Client: The target is the flagellar secretion chaperone FliS from Spirochaetota: MNTDPLRAYRQTRVKTASQGQLIVMLYNEGLKQLKTAEREFQSSQPKLELVHNAIVKAQDIITELMVSLDFEKGGDIAQNLFHLYMYFNQKLVDVNLSKDASNLHEVYSLMESLRDAWAEIENTVPRQDHQVTGGVNLAG

The starting nanobody, numbered sequentially along its chain, is: EVQLVESGGGLVQAGGSLRLSCVASGIDSDLSNMAWYRQPPGNERDWVATIFFAIKVYADSVKGRFTVSRDNAKNTLYLQMNSLEPEDTATYYCWDLTLSIWGQGTLVTVSS

Consultant: Every structure and binding outcome here is a computed prediction, not a measurement.

Client: I'm curious whether I55H with Y58W, both in CDR2, holds the target more firmly than the starting design.

Consultant: No, far less firmly, the prediction says. The binder's I55 packs against target S113 and L114, while Y58 only grazes target H105. The variant has no reliable pose. A polar histidine may suit that leucine poorly, but the bulky tryptophan could also be responsible.

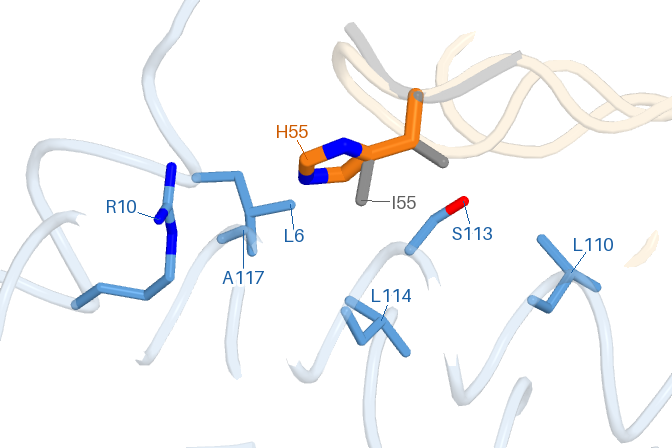
I55H laid onto the earlier pose near target S113 and L114, with the old side chain gray, the new one orange and target residues blue. In every panel, a dashed line is a polar contact in that particular model; the text goes by what most predictions agree on, which may be fewer bonds.

Client: Would F52P, also in CDR2, be preferred over the current lead?

Consultant: No, neither is predicted to bind better. F52 lies against target N80, L81, L84 and L114, whereas proline reaches only L110. The binder shifts, losing hydrogen bonds to target E106 but gaining one from its S32 to target N80, and its F53 now meets target L81. Those gains may offset the missing ring.

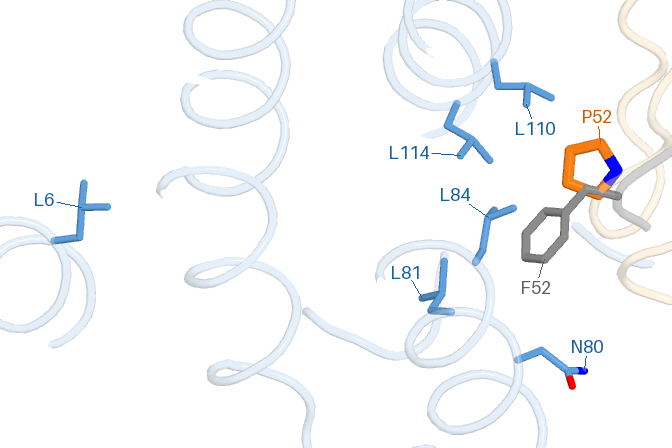
F52P with target N80, L81, L84, L110 and L114.

Client: With L97R in CDR3, is binding tightened or loosened?

Consultant: Loosened, by the look of the model. Leucine rests on target Y87. Arginine keeps that contact, reaches L84 and forms a salt bridge with E106. However, the binder's Y37 and T50 lose their hydrogen bonds to target K91 and E106, respectively. The salt bridge apparently fails to repay the disturbance.

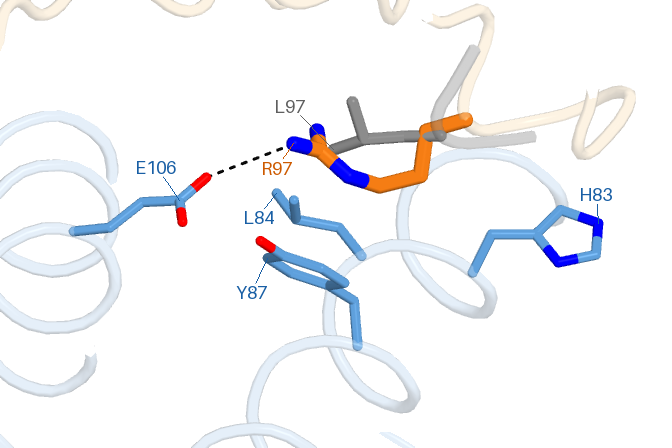
L97R with target H83, L84, Y87 and E106.

Client: Does D28G in CDR1, together with V57S in CDR2, give a firmer hold?

Consultant: No, the predicted hold is about the same. Position 28 makes no lasting contact either way. V57 packs against target S109 and L110; serine keeps L110 and hydrogen-bonds to the S109 backbone. Although the binder's W47 and T50 lose their bonds to target E106, a small polar residue seems tolerable at 57.

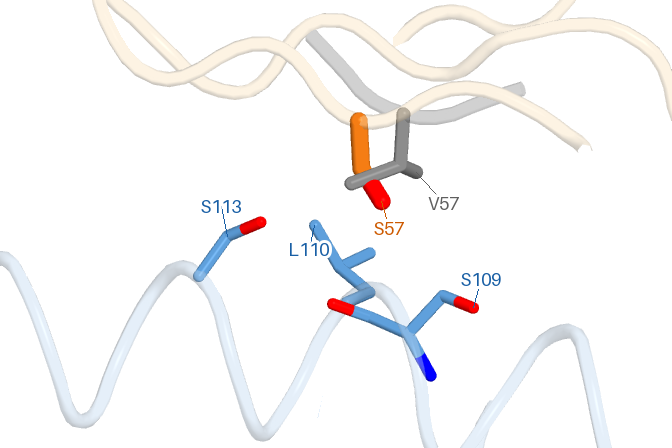
V57S with target S109, L110 and S113.

Client: Would F52Q with F53M engage the target better?

Consultant: No, the current lead is predicted to bind far better. Both CDR2 rings go: F52 from its leucine-rich patch, and F53 from target P5, I77 and N80. No dependable pose emerges. Flexible chains may replace these flat, hydrophobic surfaces poorly, though I can't divide the blame.

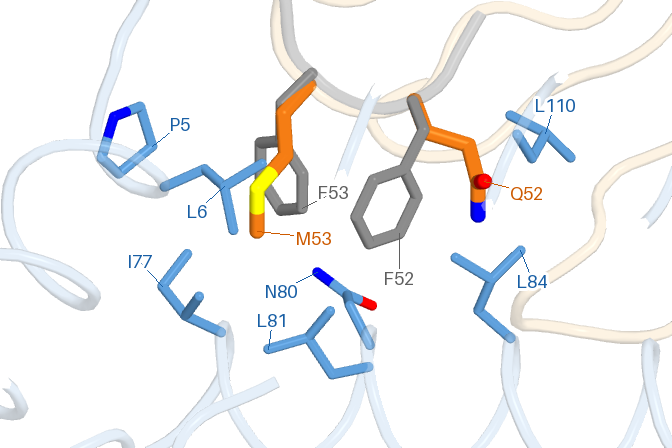
F52Q and F53M laid onto the earlier pose near target P5, I77, N80, L81 and L84.

Client: Does F53M with T98G, in CDR3, tighten or loosen binding?

Consultant: It loosens it, in the prediction. Besides the ring at 53, this removes a threonine that hydrogen-bonds to target N80 and rests against H83. Both original residues touch N80, so that region may lose support from both sides, but the variant's pose is too uncertain to tell.

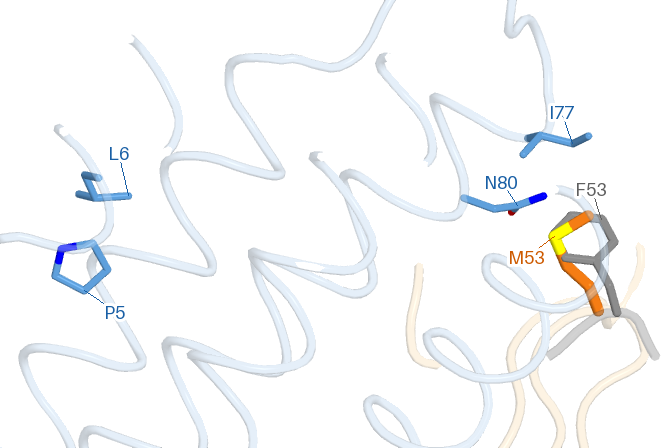
F53M with target P5, L6, I77 and N80.

Client: Is the target held more firmly with T50S in CDR2 and L97A?

Consultant: No, the expected hold is much weaker. The binder's T50 hydrogen-bonds to target E106 and packs against L110, while L97 covers target Y87. Both mutations trim away nonpolar surface, which could leave gaps, although no trustworthy pose is available to show them.

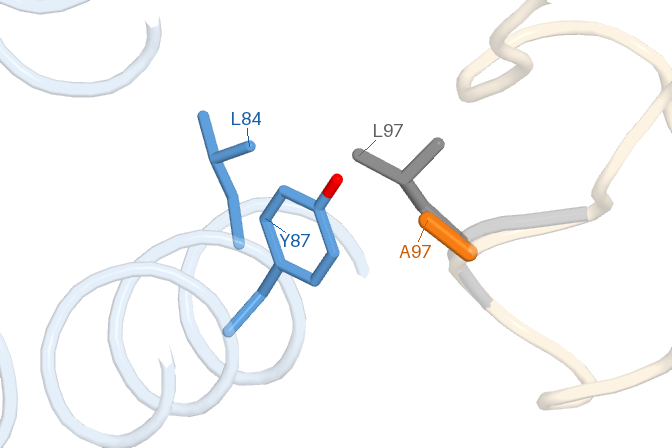
L97A laid onto the earlier pose near target L84 and Y87.

Client: Would Y58R alone be preferred?

Consultant: No, the current lead is predicted to bind better. Tyrosine only brushes target H105, and arginine finds no stable partner. The binder's E44 also comes close to target D100, pairing like charges. That repulsion may contribute, but the contacts at 58 explain little.

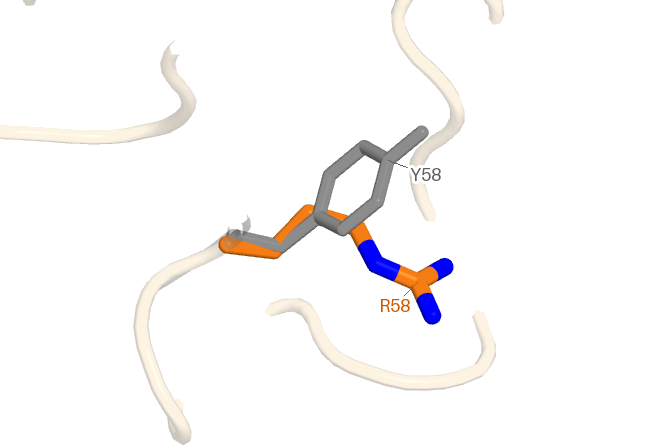
Y58R, with no target residue close enough to be drawn.

Client: With F53Y and V57A, is binding tightened or loosened?

Consultant: Tightened, by the look of the prediction, so this becomes the current lead. Tyrosine keeps the packing on target P5, I77 and N80, adds L6 and hydrogen-bonds to N80. Alanine still touches target S109 and L110, and the binder's K56 backbone gains a bond to target S113. The bonds from W47 and T50 to target E106 drop out. A ring with hydrogen-bonding capacity plausibly suits the mixed surface around 53, but either mutation could carry the gain.

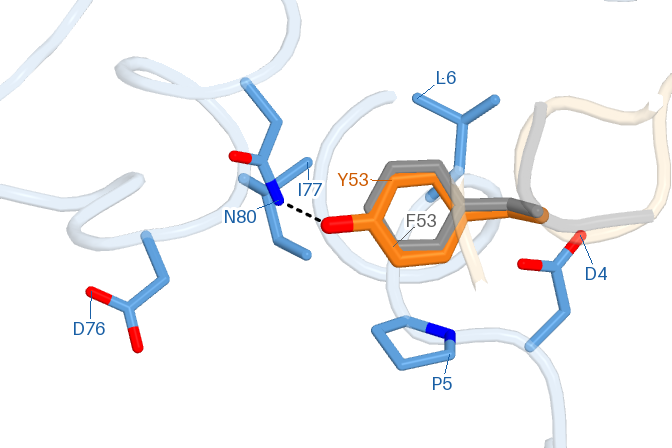
F53Y with target P5, L6, I77 and N80.

Client: I'd like your view on whether F52E with L97Y grips more firmly than this lead.

Consultant: No, far less firmly in the model, with no credible pose. Glutamate would put a charge where F52 meets target L6, L81, L84 and L114, which is probably costly. Tyrosine might also crowd target Y87, where leucine fits.

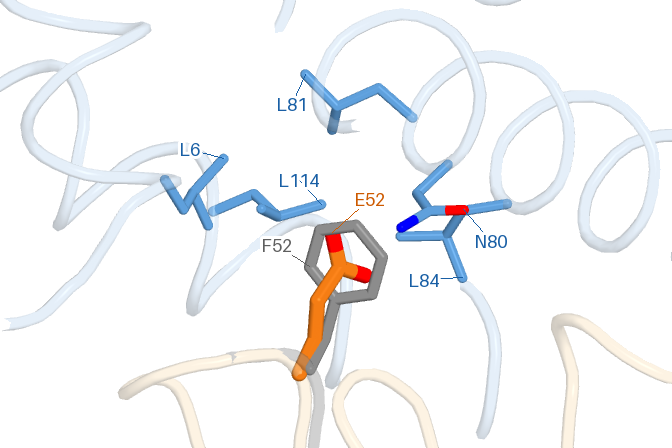
F52E laid onto the earlier pose near target L6, N80, L81, L84 and L114.

Client: Would the T50K and Y53K variant be preferred?

Consultant: No, the current lead is expected to bind much better. Here T50 packs against target L110, and Y53 lies on target P5, L6 and I77 while bonding to N80. Long, charged lysines seem ill matched to these largely nonpolar neighbors, though the variant has no settled pose to confirm it.

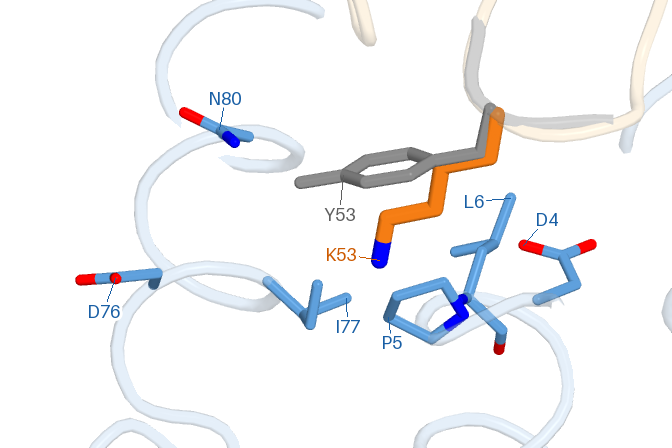
Y53K laid onto the earlier pose near target P5, L6, D76, I77 and N80.

Client: Does T98P tighten or loosen binding?

Consultant: Seemingly neither, going by the prediction, so the current lead stays. In this lead, T98 only skims target N80 and H83, and proline packs against H83. With little contact to lose, the position appears to accept a compact ring.

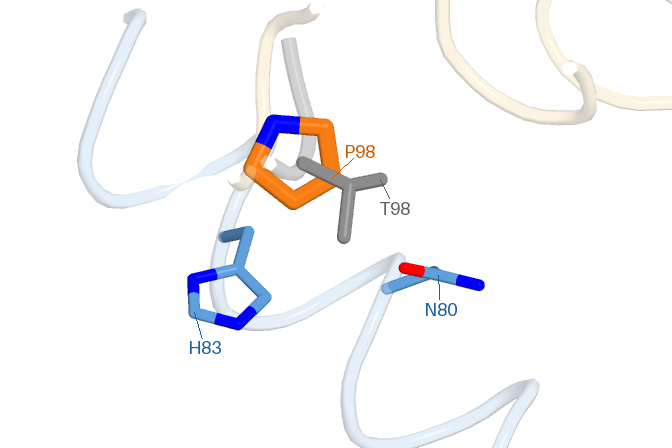
T98P with target N80 and H83.

Client: Do Y53I and A57T leave the target more firmly bound?

Consultant: No, less firmly, as modeled. Isoleucine keeps target I77 and N80 but gives up P5, L6 and the hydrogen bond. Threonine touches target S109 and L110 as alanine does, yet the binder's K56 loses its backbone bond to target S113. Losing the tyrosine is a plausible cause, though extra bulk at 57 could matter too.

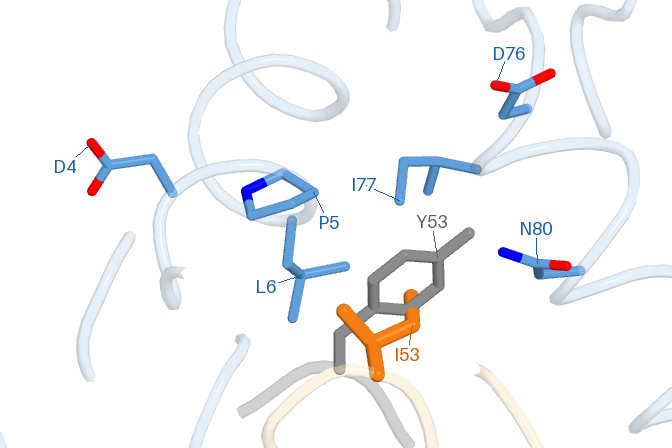
Y53I with target P5, L6, I77 and N80.

Client: Would L97I be preferred over the current lead?

Consultant: Yes, it is predicted to bind better, and it is carried forward. Isoleucine keeps target Y87 and adds L84, while the binder's D60 stops packing against target H105. Arginine also reaches L84 and fares worse, so that contact alone is not enough. I infer that the site favors an uncharged chain of this size, branched near the backbone.

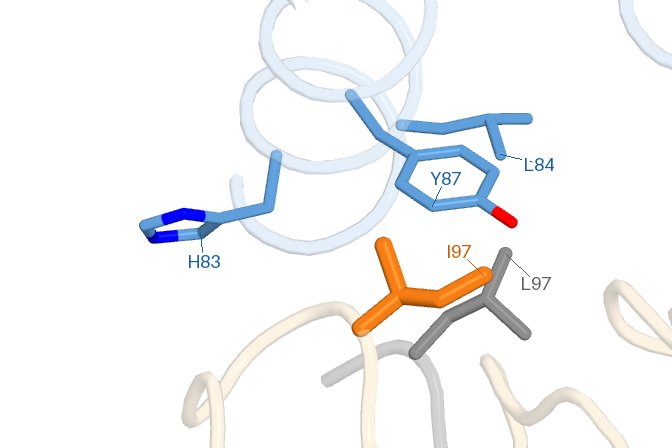
L97I with target H83, L84 and Y87.

Client: With F52Y, is binding tightened or loosened?

Consultant: Loosened, according to the model. Tyrosine retains target N80, L81, L84 and L114, adds L6 and hydrogen-bonds to the I77 backbone, so the contacts don't explain the decline. Perhaps burying a hydroxyl among leucines costs more than the bond returns.

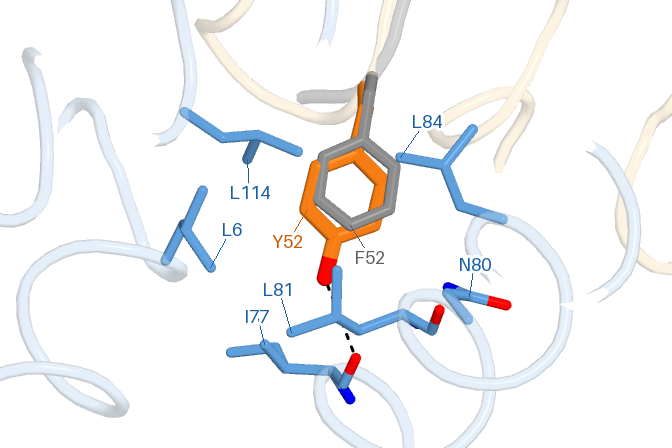
F52Y with target L6, I77, N80, L81, L84 and L114.

Client: I'm curious whether W95E with I97V, both in CDR3, binds more firmly.

Consultant: No, far less firmly, by prediction. W95 lightly touches target Y87, and glutamate makes no consistent contact. The shorter valine keeps Y87 but loses L84, and the binder's N33 loses its hydrogen bond to the target's N80 backbone. Tryptophan may help support the loop, but these effects can't be separated.

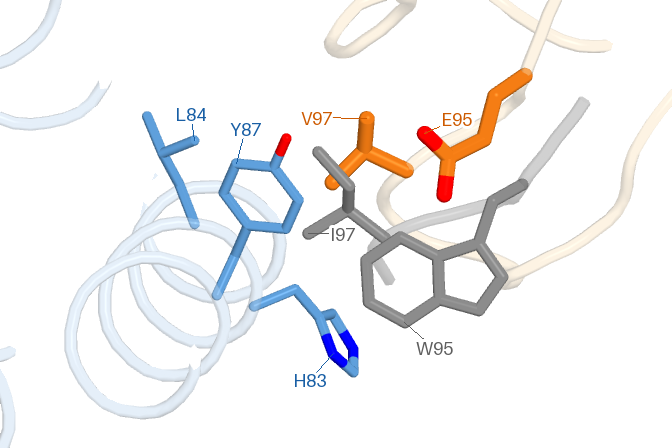
W95E and I97V with target H83, L84 and Y87.

Client: Would T50V with Y53L be preferred?

Consultant: No, the current lead is predicted to bind far better. In this lead, T50 again hydrogen-bonds to target E106; valine keeps the L110 packing but has no hydroxyl for that bond. Leucine hardly reaches target I77 and N80, and loses tyrosine's bond to N80. The E106 bond comes and goes in well-placed designs, so I suspect position 53 more, without proof.

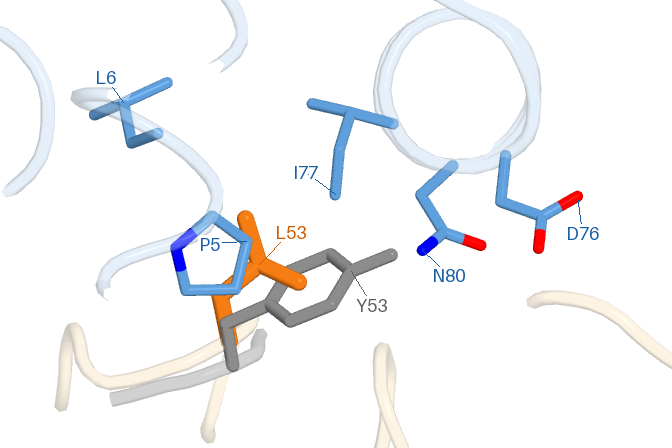
Y53L with target P5, L6, D76, I77 and N80.

Client: Which design is best overall?

Consultant: The one carrying F53Y, V57A and L97I. It has a confidently modeled interface and is predicted to bind far better than the start.

Its sequence is: EVQLVESGGGLVQAGGSLRLSCVASGIDSDLSNMAWYRQPPGNERDWVATIFYAIKAYADSVKGRFTVSRDNAKNTLYLQMNSLEPEDTATYYCWDITLSIWGQGTLVTVSS

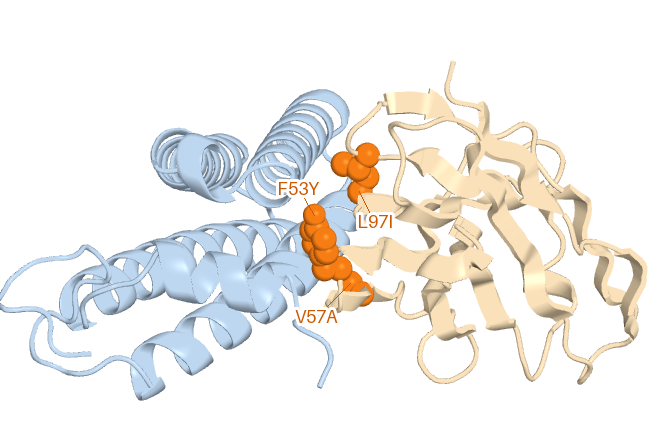
The whole final complex, with the target pale blue, the binder pale orange and side chains that differ from the start as orange spheres.

Client: What does this target want from a binder?

Consultant: The predictions favor hydrophobic packing on its helices, edged with hydrogen bonds. In CDR2, they favor phenylalanine at 52 against target L81, L84 and L114, although proline breaks even in a shifted pose. Tyrosine at 53 covers target I77 and bonds to N80, I55 meets target L6, S113 and L114, and a small residue at 57 sits against target L110. In CDR3, isoleucine at 97 spans target L84 and Y87, while 98 accepts threonine or proline beside target H83.

Around that core, the best design keeps hydrogen bonds from the binder's N33 and T98 to target N80, from Y37 to target Y87 and K91, from W47 and T50 to target E106, and from D60 to target H105.

The predictions argue against tyrosine at 52 and arginine at 58 or 97. With less certainty, because the mutations come in pairs, they also disfavor charges at 50, 52, 53 or 95, losing the ring at 53, and shrinking 97. An added salt bridge or hydrogen bond does not by itself improve predicted binding here.